# Nanobody designs against a Sorangium cellulosum nucleoside phosphorylase

The target was the pyrimidine/purine nucleoside phosphorylase of Sorangium cellulosum.

Target sequence: MLKHNSYFNGNVQSVGFERHGRRQTVGVIDTGEFHFSTDAPERMTVVAGELAIRVDGSTEWRAYPAGTSFEVAGKSGFDVRATQPAGYLCEFL

The site lay mostly on beta strands. There the target presented hydrophobic and aromatic residues (Y7, F36, M44, F78, Y88, C90, F92) alongside polar and charged ones (K3, N5, S14, R23, T25, H35, S37, E42). Its loops added F8, N9, D39, A40 and K75.

The binder was a nanobody of 115 residues, numbered sequentially along the chain rather than by an antibody scheme.

Starting sequence: QLQLVESGGGLVQAGGSMRLSCAASRNTRYFLMGWHRQAPGKQRELVAKILLDEINYADSVKGRFTISRDNTKNTVYLQMNSLKVEDTAVYYCAADVPISGQEYWGQGTQVTVSS

In silico complex, binder last:
């Protein structure tokens, strides 16, 4: 069953689904800066545009253009910066 | 595993006030936290939700209910004023984890408003 998620007054929207036993979401982050928490570990793949990411505990922002991925530990979080709308795939690990 | 425990429910006369609490087993500062309610024979409905400084209320409770949080106690509150008999329901605390959309629910607390 598809599940729609909307956060930050609609500036972050996604659709959740399960594929090969793994929960996933595909979504868009609009222009802005947002913080996200994790419960389970997650892998994020940028599929359109670019996102800048700073994981909790770091002072470093890293850029992830389309086609690149990063992982965030469970029970943690990360900051996201988007200068233009960007698309992503998020996988529960 | 995130656990949510509601408290503060009970019997109150119409026009009265009551405050519900939702204690979380760990930090939920960046989670979308909310209160939902289910009256007998009705579907569960959103009452109020909070994510950081973004707060939303159902039209039926605007001006009467206030959601707030104390992150030092990992607790979310629902202050309910000017209570009506129609507010009688089981009230549930819920968490939604951005970005994943993982949901957690408490077991609920009964609120009964007598006329």
């Amino acid at each position: 069953m598809l599940k729609h998620n909307s956060y930050f007054n609609g500036n972050v929207q996604s659709v959740g689904f399960e594929r090969h036993g793994r929960r996933q979401t595909v979504g868009v982050i609009d222009t802005g800066e947002f913080h996200f928490s994790t419960d389970a570990p997650e892998r994020m793949t940028v599929v359109a545009g670019e996102l800048a990411i700073r994981v909790d505990g770091s002072t470093e922002w890293r850029a992830y253009p389309a086609g690149t991925s990063f992982e965030v530990a469970g029970k943690s979080g990360f900051d996201v910066r988007a200068t233009q709308p960007a698309g992503y795939l998020c996988e529960f690990l | 595993q995130l656990q949510l425990v509601e408290s503060g429910g009970g019997l109150v006369q119409a026009g009265g006030s009551m405050r519900l609490s939702c204690a979380a087993s760990r930090n939920t500062r960046y989670f979308l936290m909310g209160w939902h309610r289910q009256a007998p024979g009705k579907q569960r409905e959103l009452v109020a939700k909070i994510l950081l400084d973004e707060i939303n209320y159902a039209d039926s409770v605007k001006g009467r209910f206030t959601i707030s949080r104390d992150n030092t106690k990992n607790t979310v509150y629902l202050q309910m004023n000017s209570l009506k008999v129609e507010d009688t329901a089981v009230y549930y605390c819920a968490a939604d984890v951005p970005i994943s959309g993982q949901e957690y629910w408490g077991q609920g607390t009964q609120v009964t408003v007598s006329s």

All structures and binding effects described here were computed, not measured in a laboratory. Each design was made from, and compared with, the best one so far, called the current lead. The starting sequence held that role first, although it could not be placed on the target with confidence.

Design 1. With D96->G and Q102->F, the predicted binding outlook was negative. Both mutations lay in the binder's CDR3 loop, one removing a carboxylate and freeing the backbone, the other replacing an amide with an aromatic ring. Neither this design nor the start had a reliable pose, so contacts could not explain the decline. The start remained the current lead.

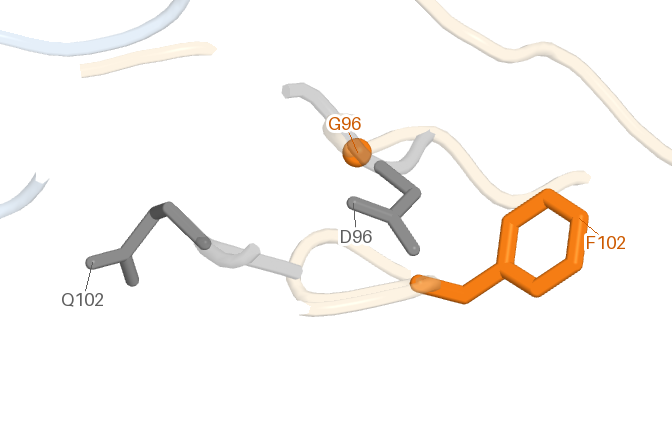
D96->G and Q102->F, with the old binder laid onto the new pose, old side chains in gray and new ones in orange; target residues, blue in other close-ups, are too distant to be drawn. The close-ups each come from a single predicted structure, whose polar contacts are dashed; the text goes by what most predictions agree on, which may be fewer bonds.

Design 2. Carrying L51->I in CDR2 and S100->N in CDR3, the binder roughly matched the current lead in predicted binding. Position 51 stayed hydrophobic and position 100 stayed polar, which may be why little changed. The placement remained uncertain, and neither mutation was kept.

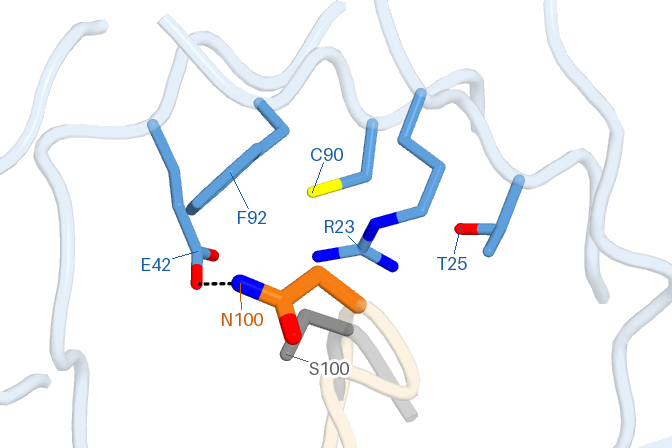
S100->N, with target residues R23, T25, E42, C90 and F92.

Design 3. The CDR3 pair P98->V and Q102->L gave a binder predicted to be tighter than the current lead. A credible pose now appeared, with V98 resting against target Y7 and F36, and L102 against target F92. Aliphatic side chains suit such aromatic surfaces, and removing proline may also have let the loop take a better shape. The two contributions could not be separated, and both mutations were carried forward.

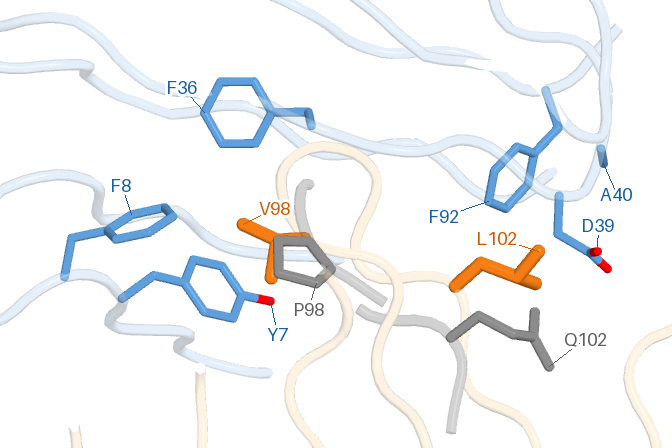
P98->V and Q102->L, with target residues including Y7, F8, F36 and F92.

Design 4. The binder with D96->E and V98->P was predicted to underperform the current lead. Beforehand, D96 had formed a salt bridge with target K3 and both hydrogen-bonded to and leaned on target Y7, while V98 had covered target Y7 and F36. Afterwards no dependable pose remained. Every design with proline at 98 shared that uncertainty, which suggested that proline suited the loop poorly, though the longer acid could have contributed. The pair was dropped.

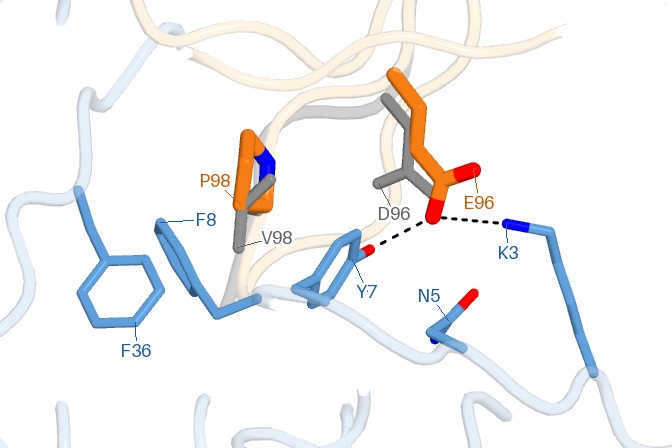
D96->E and V98->P, with target residues K3, N5, Y7, F8 and F36.

Design 5. For D96->E combined with I99->L, the computed verdict was destabilizing for binding. In the current lead, I99 of CDR3 sat among target I29, F36, M44 and Y88 and made a backbone hydrogen bond to that tyrosine. The variant could not be placed reliably. Leucine is similarly hydrophobic but branches differently, so shape may have mattered here, although the change beside target K3 and Y7 confounded that reading. The current lead stood.

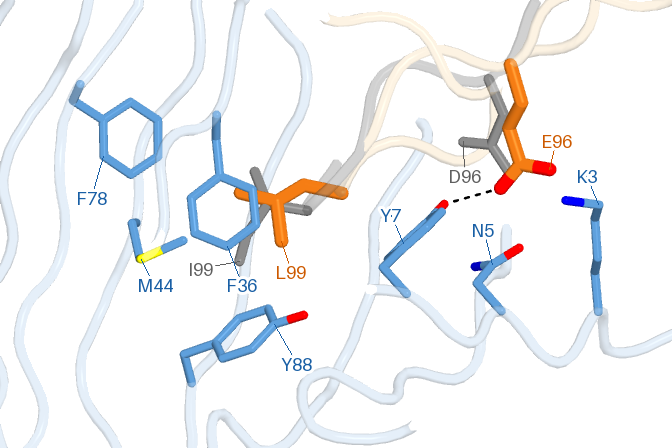
I99->L and D96->E, with target residues including K3, Y7, F36, M44 and Y88.

Design 6. Together, V98->Y and L102->I lowered predicted affinity sharply. The contacts of V98 with target Y7 and F36, and of L102 with target F92, gave way to an uncertain pose. Tyrosine may have been too large for the space valine filled, or isoleucine may have met the phenylalanine ring less well. Neither was retained.

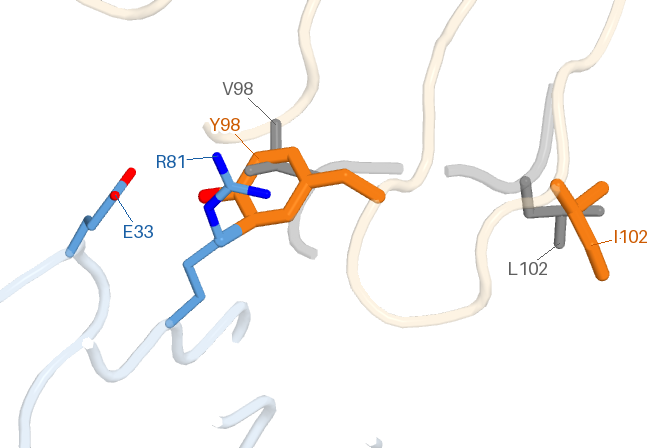
V98->Y and L102->I, with the old binder laid onto the new pose and target residues E33 and R81 drawn.

Design 7. With D96->E and G101->Q, the predicted binding outlook was positive. G101 in CDR3 had only grazed the target. Q101 hydrogen-bonded to the backbone of target K3 and S14 and to the side chains of target S14 and R23, while lying against target K3 and T25. E96 kept the salt bridge to target K3 and the hydrogen bond to Y7, lost its packing on that ring, and added a hydrogen bond to target N5. Nearby, binder I99 gained backbone bonds to target S14 and T25 and contact with C90, whereas binder S100 lost its backbone bond to target T25 and binder E103 its packing against target K3. An amide both donates and accepts hydrogen bonds, which plausibly suited this polar patch. Both mutations entered the current lead.

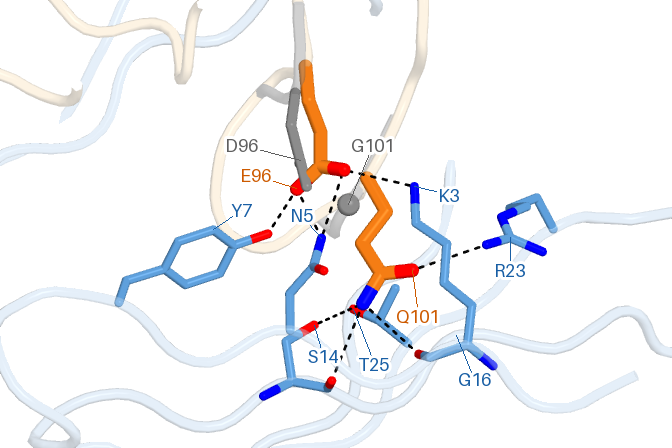
G101->Q and D96->E, with target residues including K3, N5, Y7, S14, R23 and T25.

Design 8. Carrying Y30->H and E96->Y, the binder fell far below the current lead in predicted binding. Y30 in CDR1 had rested on target H35, and E96 had engaged target K3, N5 and Y7. No trustworthy pose survived. Replacing the acid with a bulky neutral ring ruled out its salt bridge, a likely cost, but the histidine's share was unknown. Both were discarded.

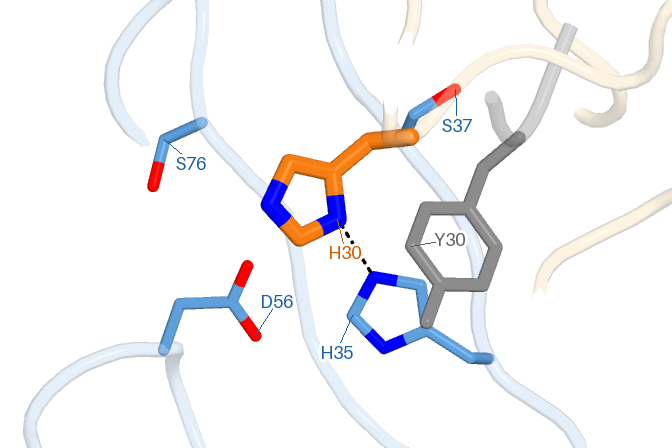
Y30->H, with target residues H35, S37, D56 and S76.

Design 9. R26->D with I99->N gave a binder predicted to be much looser than the current lead. R26 in CDR1 had formed a salt bridge with target D39 and touched target K75, while I99 had nestled against target F36, M44, Y88 and C90. The new pose was unresolved. An acid facing an acid, or an amide in a hydrophobic pocket, could each have accounted for the loss, and neither mutation was kept.

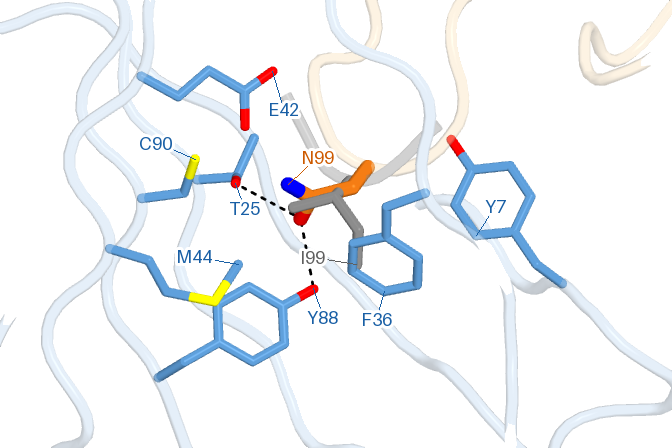
I99->N, with target residues including F36, M44, Y88 and C90.

Design 10. The binder with Q101->A alone was predicted to underperform the current lead. The glutamine's network with target K3, S14, R23 and T25 shrank to a backbone hydrogen bond with R23. Binder E96 also lost its bond to target N5, and binder I99 its backbone bond to target S14. New contacts from binder R26 to target D39, and from binder E96 and V98 to target Y7, apparently did not compensate. This mutation isolated the value of the glutamine side chain, which stayed.

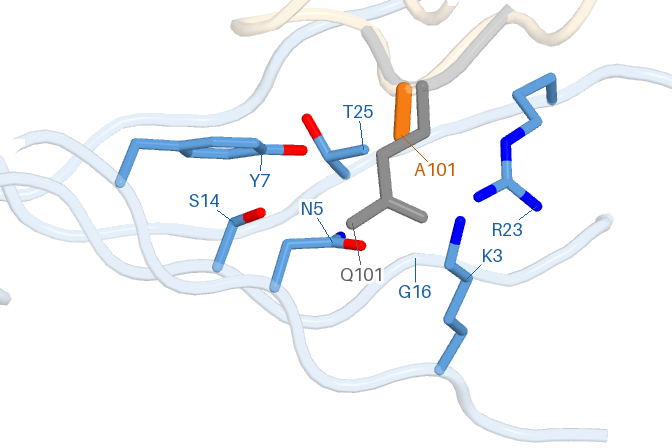
Q101->A, with target residues including K3, S14, R23 and T25.

Design 11. For E54->N with Q101->D, the computed verdict was strongly destabilizing for binding. E54 in CDR2 had hydrogen-bonded to the backbone of target F8 and N9 and lain against F8. The variant had no reliable placement. Although target K3 and R23 might seem to invite an acid at 101, aspartate is shorter than glutamine and its carboxylate cannot donate hydrogen bonds. Asparagine at 54 likewise had less reach, so either could have been responsible. The current lead was unchanged.

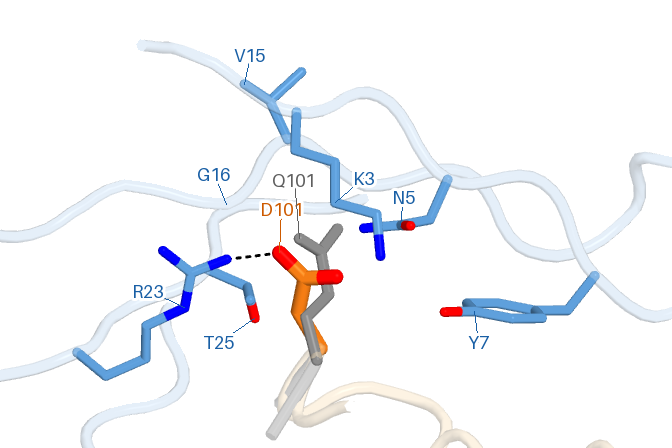
Q101->D, with target residues including K3, N5, R23 and T25.

Design 12. Together, I99->Y and S100->Y greatly reduced predicted affinity. I99 had occupied the hydrophobic pocket, and S100 had hydrogen-bonded to target E42 while touching target F92. Adjacent large rings may have overcrowded this stretch of CDR3, but the pose was too uncertain to confirm it. The pair was set aside.

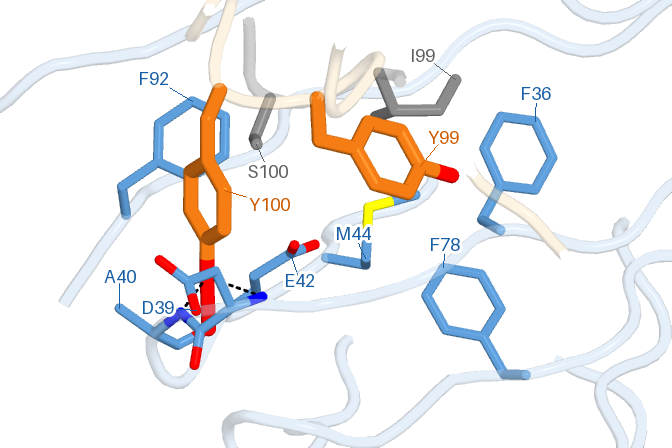
I99->Y and S100->Y, with target residues including F36, E42, M44, F78 and F92.

Design 13. With Y104->K in CDR3, the predicted binding outlook was neutral. The tyrosine's hydrogen bond to target D39 became a salt bridge, and packing there persisted. Binder L2 and S100 gained backbone bonds to target D39 and T25, respectively. Binder I99 gained contact with target F78 but lost contact with C90 and its backbone bonds to target S14 and T25. These exchanges seemed to cancel, and the current lead kept Y104.

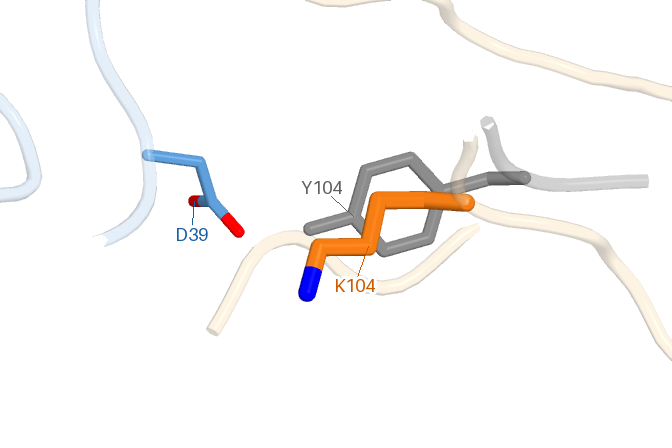
Y104->K, with target residue D39.

Design 14. Carrying Y30->T and I99->Y, the binder trailed the current lead badly in predicted binding. T30 traded packing on target H35 for a hydrogen bond to target S37. Y99 kept the isoleucine's contacts, reached target E42 and F78, and added hydrogen bonds to target E42 and Y88. Elsewhere, binder Q1 and V98 gained contacts with target K75 and F8, but binder F31 and L51 lost theirs with target S37 and F8, and binder R26 approached the like charge of target K75. The ring may have shifted the other loops, or the loss of Y30 may have mattered more; the contacts did not settle it. Neither mutation was adopted.

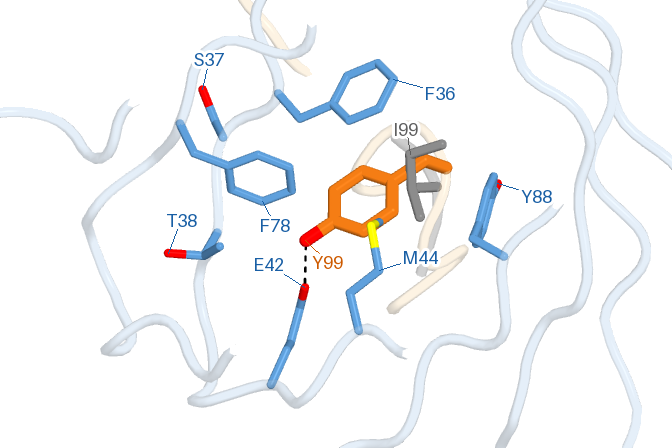
I99->Y, with target residues including F36, E42, M44, F78 and Y88.

Design 15. V97->T in CDR3 gave a binder predicted to be tighter than the current lead. V97 had only brushed target Y7, S37, T38, D39 and E42, and T97 stayed in light contact with target Y7, S37 and D39. Binder I99 lost its packing against target C90. A hydroxyl on a side chain of similar shape may have suited these polar surroundings, but the contacts did not explain the gain. The mutation was kept.

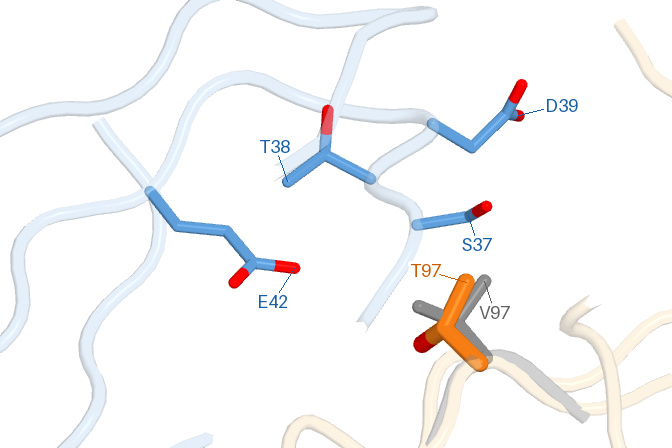
V97->T, with target residues S37, T38, D39 and E42.

Design 15 was the best overall, carrying D96->E, V97->T, P98->V, G101->Q and Q102->L. Its predicted binding was far better than that of the start, and its interface was modelled with moderate confidence.

Final sequence: QLQLVESGGGLVQAGGSMRLSCAASRNTRYFLMGWHRQAPGKQRELVAKILLDEINYADSVKGRFTISRDNTKNTVYLQMNSLKVEDTAVYYCAAETVISQLEYWGQGTQVTVSS

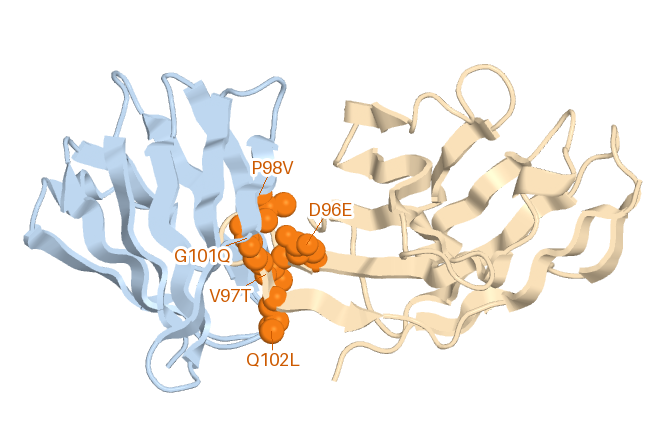
The whole final complex, with the target in pale blue, the binder in pale orange and the side chains that differ from the start as orange spheres.

The predictions favored a CDR3 that served both the hydrophobic and the polar parts of the site. For the first, they favored aliphatic side chains: V98 against target Y7 and F36, I99 among target F36, M44 and Y88, and L102 against target F92. For the second, they favored an acid at 96 facing target K3, a long neutral amide at 101 reaching target S14 and R23, and threonine over valine at 97. Tyrosine and lysine at 104 served target D39 about equally.

Unchanged binder residues completed the modelled interface. S100 bonded to target E42, E103 paired with target K3, and R26 paired with target D39. Binder Y30 and F31 met target H35 and S37, while binder L51, L52 and E54 gathered around target F8.

The predictions disfavored trimming binder position 101 to alanine. They also disfavored designs with proline or tyrosine at 98, leucine, asparagine or tyrosine at 99, no acid at 96, or aspartate at 26 or 101, though each of those came with a second mutation and could not be blamed alone.